Interviewer: The target is the UPF0145 protein BceJ2315_57450 from Burkholderia cenocepacia.

Target sequence: MTESNRSLDDLSPARVTTAFDLPGHTTVRSLGVAQGIVVRSRSIVGSFGASLQTIFGGNITLYTSLCEKAREQAFDKMLAEACKLGANAIVAMRYDSTEIGSGVTEVICYGTAVQVAHAAGA

Starting minibinder: SEMAIMRKVTEAIEGAIMVYNDILSNHKSISEKEANKILDKVFAAKTKEVKALKKEAEAAGYKGINFDALFALLKKLKAMMKKEYAEFLKNN

Here is the predicted structure of the unmutated complex.
């Protein structure tokens, strides 16, 4: 039986998986591929990374990876696309990156946008 | 705390980089002129934010942040982004 899904707000990072299914759930509809693409500069990322020690000295105990920021942006764009498709989950999520010239890198996050329902039984 | 200010400074710069990532990602719809306006606005806002953090650090007696180097980095990043985007558009 298809369960009604009232809101795009049901999709969250917790409902995104690299697996082909979401444990405890059954896929009731496949809505297509959702993807987010972010283009980033190696030289800008490198310049900021190199400056952290100069600006903060040796007092920094927490770092933020700029590669993780590009992946974070791509992930958020994929989520937004999946929400527009009416998904409440994403399966088979992948990241990929490709240099597209002049020190600029394309980061893609993609997966299959789906509607899932809780599996019967436990 | 000094670590909280360091984190806010880092987040301000990362925010500007994320805006530039979006400009690059949308290059087919963002002209060089439009990109330069966005970058000027973002870096003006981040510079103002960092000036406020500098005053906060000074009032608290914190000495662990080289604000002169930080302002130099902000200026350098804006110039690098403008130059790189102009070149990127020629090739894409």
């Amino acid at each position: 039986m298809t369960e009604s899904n009232r809101s795009l707000d049901d999709l969250s990072p917790a409902r995104v998986t690299t697996a082909f299914d979401l444990p405890g759930h059954t896929t009731v509809r496949s809505l297509g591929v959702a993807q987010g693409i972010v283009v980033r500069s190696r030289s800008i990322v490198g310049s900021f990374g190199a400056s952290l020690q100069t600006i903060f000295g040796g007092n920094i105990t927490l770092y933020t990876s700029l590669c993780e920021k590009a992946r974070e942006q791509a992930f958020d764009k994929m989520l937004a696309e999946a929400c527009k498709l009416g998904a409440n989950a994403i399966v088979a999520m992948r990241y990929d990156s490709t240099e597209i010239g002049s020190g600029v890198t394309e980061v893609i996050c993609y997966g299959t946008a789906v509607q899932v329902a809780h599996a019967a039984g436990a | 705390s000094e670590m909280a200010i360091m984190r806010k400074v880092t987040e301000a710069i990362e925010g500007a980089i994320m805006v530039y990532n979006d400009i690059l990602s949308n290059h087919k719809s963002i002209s060089e002129k439009e990109a330069n306006k966005i970058l000027d606005k973002v870096f003006a806002a981040k510079t103002k934010e960092v000036k406020a953090l500098k005053k906060e650090a000074e009032a608290a007696g914190y000495k662990g942040i080289n604000f002169d180097a930080l302002f130099a980095l902000l200026k350098k990043l804006k110039a690098m982004m403008k130059k790189e985007y102009a070149e990127f558009l020629k090739n894409n």

Designer: Every structure and binding outcome here comes from a model, and none is measured.

Interviewer: True or false: Glu14Ala, Leu24Val, Asn26His and Lys76Val are predicted to cost the binder some binding.

Designer: True, a great deal. The model cannot place this candidate reliably, so its new contacts are unknown. In the starting binder, Glu14 forms a salt bridge with target Lys69, and Leu24 rests against target Val39 and Arg40. Shortening both may remove support, but no mutation is tested alone.

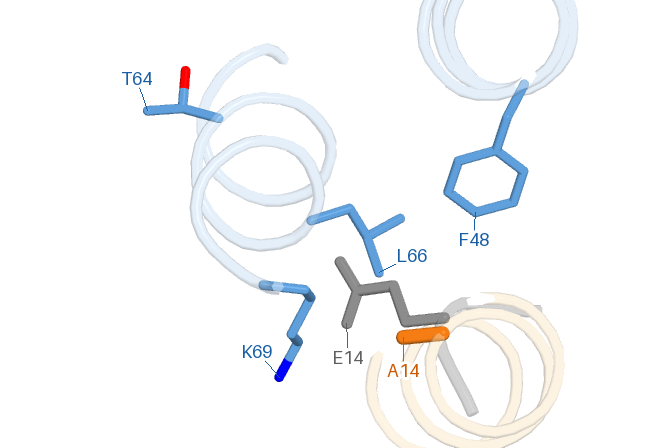
Glu14Ala near target Phe48, Thr64, Leu66 and Lys69, with the old side chain gray, the new one orange and target residues blue. Here and below, any dashes link polar atoms that lie close in one sampled model; only those that persist from model to model count as bonds in the text.

Interviewer: Do Ser25Leu and Leu70Ala tend to improve or spoil predicted binding?

Designer: They improve it, and both enter the baseline. Ser25 hydrogen-bonds to the backbone of target Val39, whereas leucine lies against the Ile37 and Val39 side chains. Covering that hydrophobic strand plausibly outweighs the lost bond. In the binder's third helix, Ala70 retains leucine's contact with target Ile55, and Ala69 joins it. Either mutation could be responsible.

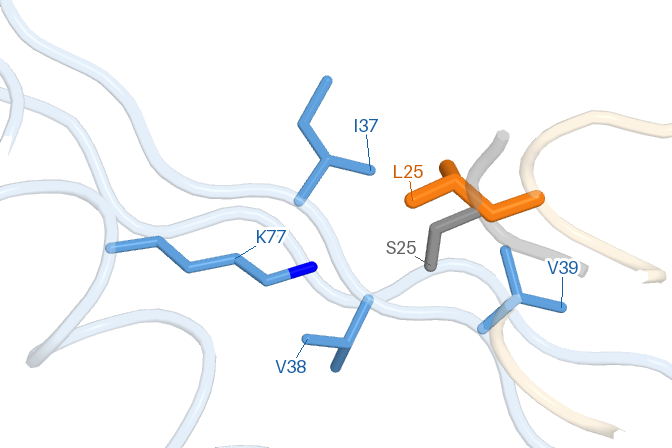
Ser25Leu beside target Ile37, Val38, Val39 and Lys77.

Interviewer: Tell me plainly whether Met18Leu, Tyr20Glu, Leu25Gln and Leu77Ile help or harm.

Designer: They harm predicted binding badly. Gln25 hydrogen-bonds to target Lys77 and the Ile37 backbone but gives up leucine's hydrophobic contacts. Glu20 only grazes target Ile44, which tyrosine covers, and binder Phe88 leaves target Ile100 and Val104. Leu18 finds new contacts and Ile77 keeps its partner, so I suspect the polar replacements.

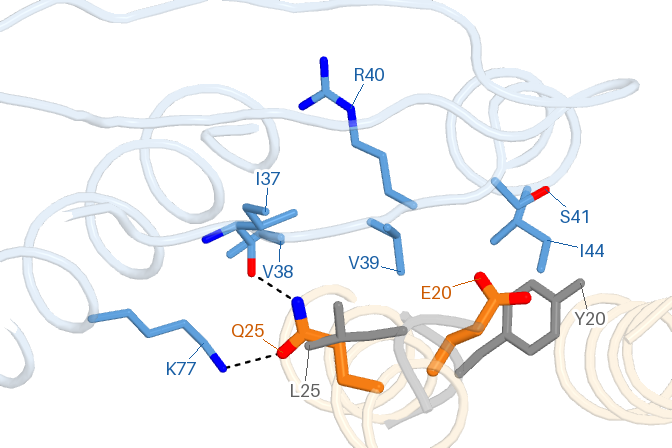
Leu25Gln and Tyr20Glu near target Ile37, Val39, Arg40, Ile44 and Lys77.

Interviewer: If the baseline acquires Met18Gln and Asn91Thr, which way does binding move?

Designer: Probably nowhere; the prediction is about level, so the baseline stays. Gln18 turns methionine's glancing contact with target Gln73 into a hydrogen bond, perhaps worth little because water offers similar bonds. Position 91 merely brushes target Ser102 with either side chain.

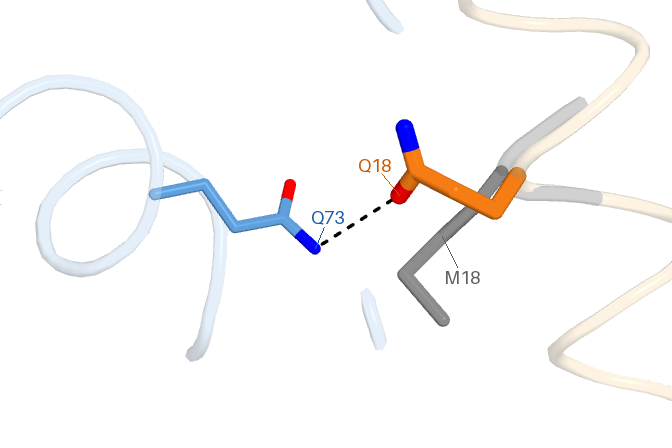
Met18Gln beside target Gln73.

Interviewer: Assume Met6Asn, Glu14Tyr, Ile17Trp and Phe88Trp go in. Is binding predicted to drop?

Designer: Yes, steeply. Tyr14 still touches target Lys69 but cannot form a salt bridge. Trp17 reaches target Lys69 and Ala70 while abandoning Ile44, which binder Leu77 also loses. Asn6 and Trp88 keep their partners. The larger rings in the first helix may disturb the fit around the target's hydrophobic side chains.

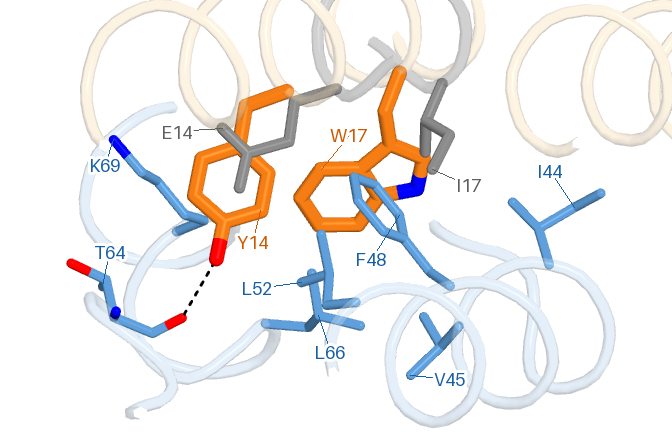
Glu14Tyr and Ile17Trp among target Ile44, Phe48, Thr64, Leu66 and Lys69.

Interviewer: Classify Arg7Gln, Leu24Asp, Asn66Glu and Leu77Val: enhancing, neutral or detrimental?

Designer: Strongly detrimental, by prediction. Asp24 loses leucine's contacts with target Val39 and Val104, a patch poorly suited to a charge, and the shorter Val77 hardly reaches target Ile44. Those seem the likeliest causes. Position 7 contributes little contact either way, and Glu66 preserves the binder loop's backbone hydrogen bond to target Ile55, which needs no particular side chain.

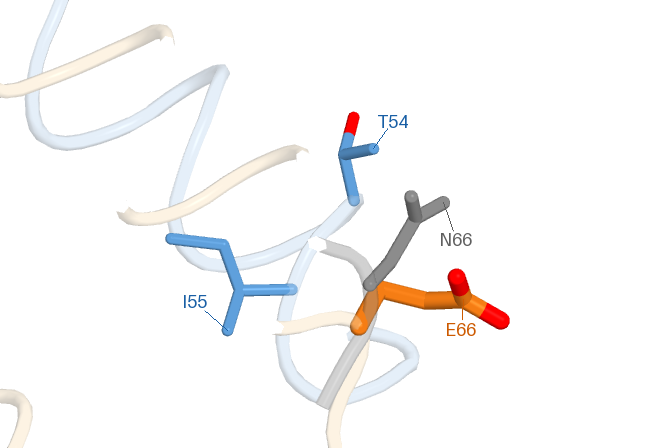
Asn66Glu beside target Thr54 and Ile55.

Interviewer: True or false: Thr10Ala, Glu14Ala, Ala16Gly and Leu73Ile would weaken binding.

Designer: False; predicted binding holds about steady, and the baseline stands. Ala14 loses the salt bridge to target Lys69 yet still touches Phe48. Ile73 keeps target Ser51 but loses Phe48, Ala10 meets target Phe56, and position 16 stays off the interface. The salt bridge is therefore dispensable in this combination, which cautions against blaming Glu14Ala alone for the first candidate.

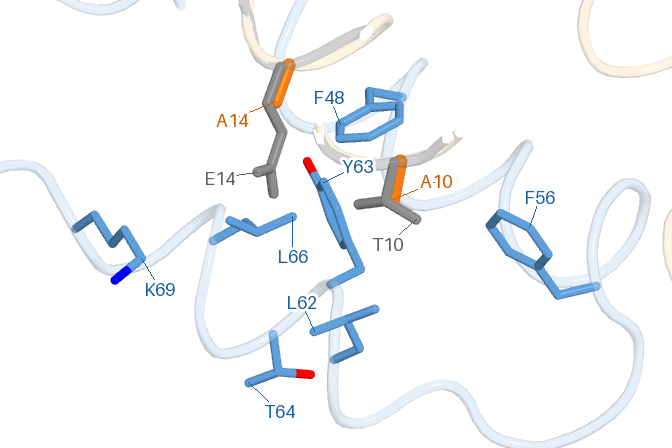
Glu14Ala and Thr10Ala near target Phe48, Phe56, Leu66 and Lys69.

Interviewer: Would Met6Gln, Ile17Val, Tyr20Phe and Leu73Arg improve binding or spoil it?

Designer: The model suggests neither, so none is kept. Gln6 still meets target Phe56. Val17 loses target Leu66 but holds Ile44 and Phe48, and Phe20 stays on Ile44, suggesting that tyrosine's hydroxyl is optional. Arg73 trades target Phe48 for Ala50 and keeps Ser51; its long chain may let the charge stay near water.

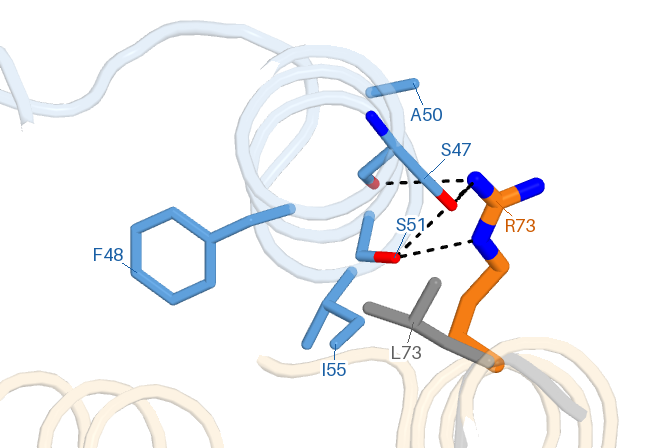
Leu73Arg near target Phe48, Ala50, Ser51 and Ile55.

Interviewer: Do Glu14Ile, Asn21Val, Leu25Trp and Phe88Trp help or harm?

Designer: They do considerable harm in the prediction. Val21 still touches target Val39 but loses asparagine's hydrogen bond to its backbone and the contact with Arg40. Ile14 drops the salt bridge, while both tryptophans retain the old hydrophobic partners. Leaving a target backbone group unpaired may be costly, though the added bulk could matter too.

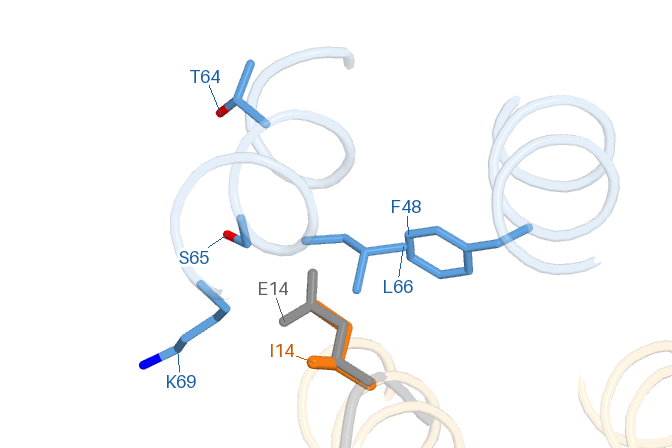
Glu14Ile near target Phe48, Ser65, Leu66 and Lys69.

Interviewer: Suppose the baseline takes Glu14Gln, Tyr20Leu, Asn21Met and Leu25Trp. Where does binding go?

Designer: Far downward, most likely, and the modelled placement is too uncertain to read contacts from. Gln14 lacks the charge that pairs with target Lys69, Leu20 removes the ring beside target Ile44, and Met21 cannot copy asparagine's bond to target Val39. Replacing Asn21 and adding Trp25 also occur together in the previous candidate, so their effects remain entangled.

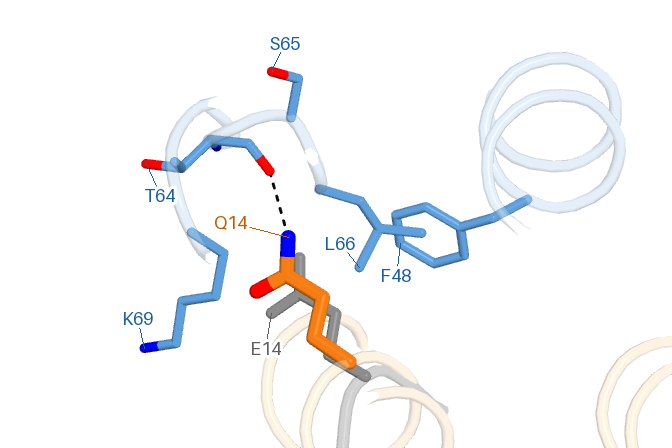
Glu14Gln near target Phe48, Leu66 and Lys69.

Interviewer: With Met3Phe, Ile13Ser, Tyr20Arg and Met80Thr, is binding expected to fall?

Designer: Yes, sharply, and no dependable bound arrangement emerges. In the baseline, Met3 touches target Leu62, Ile13 meets target Phe48, and Tyr20 and Met80 both lean on target Ile44. Serine, arginine and threonine presumably cover this greasy helix face poorly, but I cannot single one out.

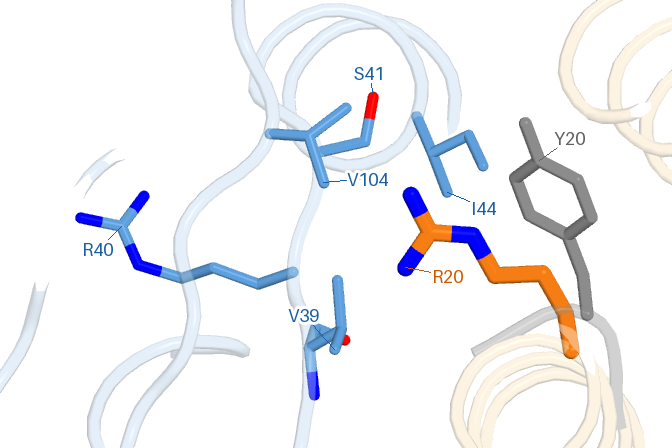
Tyr20Arg near target Val39, Arg40, Ile44 and Val104.

Interviewer: Are Ile13Phe and Phe88Tyr enhancing, neutral or detrimental?

Designer: Neutral for predicted affinity, leaving the baseline unchanged. Phe13 keeps target Phe48 and adds Ile55, while binder Glu14 loses Phe48. Tyr88 holds target Val104 and exchanges Ile100 for the polar Ser102. Both sites seem to accept these rings, with gains and losses perhaps cancelling.

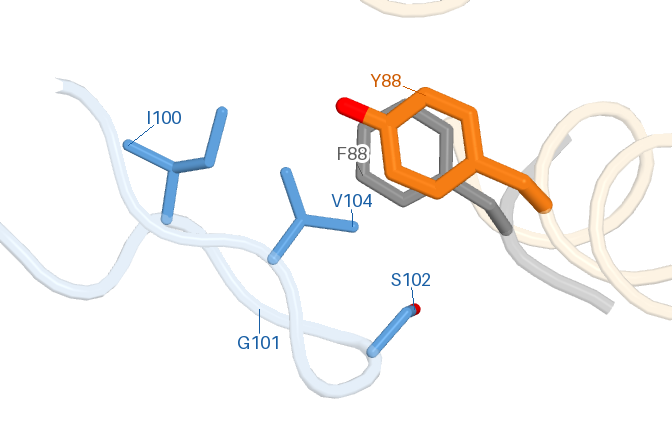
Phe88Tyr beside target Ile100, Gly101, Ser102 and Val104.

Interviewer: True or false: Glu14Val, Leu24Tyr, Leu73Ala and Glu84Ala would cost some binding.

Designer: True, the prediction is plainly weaker. Ala84 forfeits glutamate's hydrogen bonds to target Ser41 and Ser43. Ala73 is too short to maintain leucine's contact with target Phe48, and Val14 lacks the salt bridge. Tyr24 keeps target Val39 and Val104, and binder Tyr20 gains a bond to the Val39 backbone, but apparently that does not compensate.

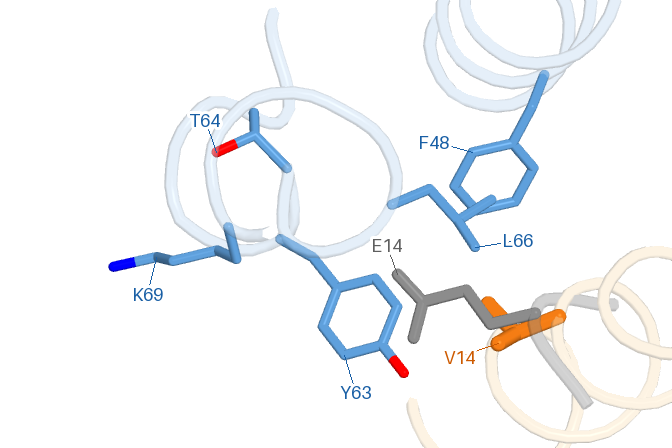
Glu14Val near target Phe48, Tyr63, Leu66 and Lys69.

Interviewer: Do Met6Phe, Gly15Ala, Met18Phe and Ala60Arg tend to improve binding or spoil it?

Designer: They improve predicted binding, and all four join the baseline. Phe6 extends methionine's contact with target Phe56 to Ile55 and Ile60. Phe18 lies against target Leu66, Lys69 and Gln73, where methionine only skims Gln73. The rings plausibly bury more surface, though neither is isolated. Ala15 and Arg60 have no lasting target contact, but replacing glycine may stabilize the first helix.

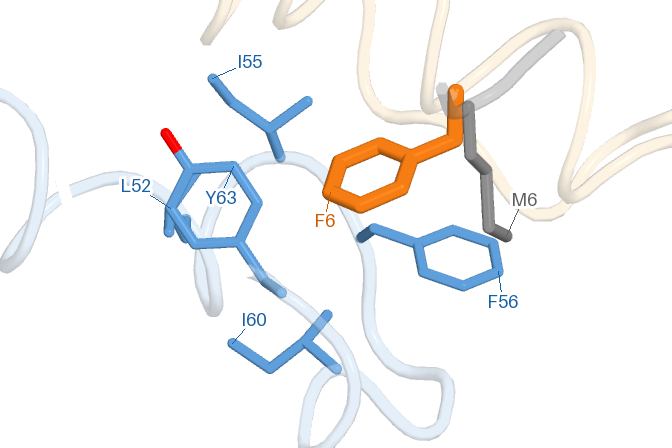
Met6Phe among target Leu52, Ile55, Phe56, Ile60 and Tyr63.

Interviewer: Plainly, do Glu14Arg, Ile65Leu, Leu73Ile and Met81Leu help or harm?

Designer: They harm predicted binding severely, and the model settles on no trustworthy complex. Baseline Glu14 pairs with target Lys69 and now hydrogen-bonds to Tyr63, so arginine could bring repulsion. The other mutations stay hydrophobic but reshape side chains touching target Phe56, Phe48 and Ile44. Charge reversal is my main suspect, without proof.

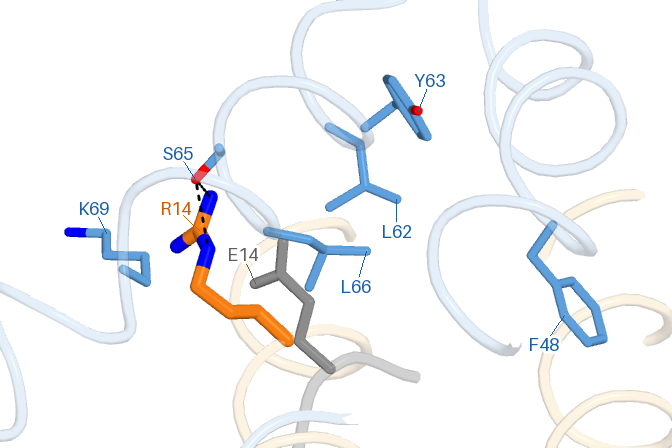
Glu14Arg near target Phe48, Tyr63, Leu66 and Lys69.

Interviewer: If Glu14Leu and Ile17Lys enter the baseline, which way does binding move?

Designer: A long way down, the model predicts. Leu14 retains only target Phe48, losing the salt bridge and hydrogen bond. Lys17 keeps target Ile44 but loses Phe48 and Leu66, and binder Phe18 also leaves Leu66. A charge in this hydrophobic center probably fits badly, although Leu14 may share the blame.

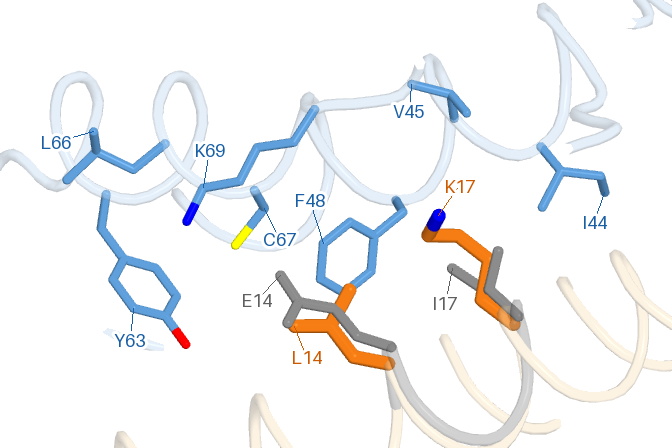
Glu14Leu and Ile17Lys among target Ile44, Phe48, Tyr63, Leu66 and Lys69.

Interviewer: Which design comes out best overall?

Designer: The one carrying Met6Phe, Gly15Ala, Met18Phe, Ser25Leu, Ala60Arg and Leu70Ala. It is predicted to bind far better than the start, with a confidently modelled interface.

Final sequence: SEMAIFRKVTEAIEAAIFVYNDILLNHKSISEKEANKILDKVFAAKTKEVKALKKEAEARGYKGINFDAAFALLKKLKAMMKKEYAEFLKNN

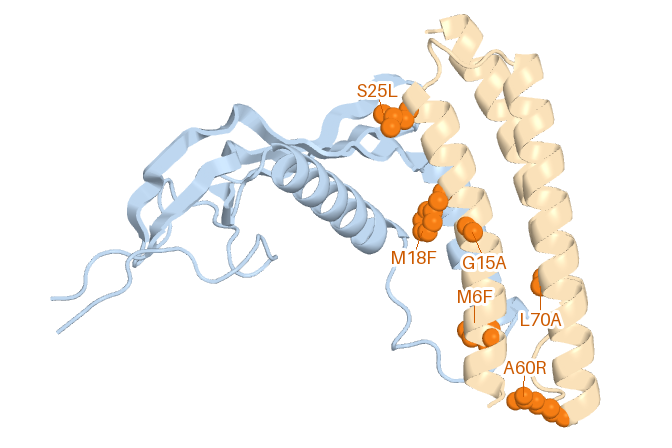
The whole final complex, with the target pale blue, the binder pale orange and side chains that differ from the start as orange spheres.

Interviewer: What does this target want from a binder?

Designer: The predictions favor broad hydrophobic coverage. Binder positions 13, 17, 20, 77, 80 and 81 cover target Ile44 and Phe48, with isoleucine or phenylalanine suiting 13, isoleucine or valine 17, and an aromatic ring 20. Around that center, they favor Phe6 against target Ile55, Phe56 and Ile60, Phe18 against Leu66 and Lys69, leucines at 24 and 25 on the Val39 strand, and Phe88 or Tyr88 near Val104.

They also favor keeping binder Asn21 bonded to the target Val39 backbone, Glu84 to target Ser41 and Ser43, and the backbone at 66 to target Ile55. Glu14 beside target Lys69 is the safest choice, though alanine is tolerated in one combination.

The mutations to avoid, judging from combined changes, are charges at 17, 20 or 24, small polar residues at 13 or 80, arginine at 14, and tryptophan at 17, 25 or 88.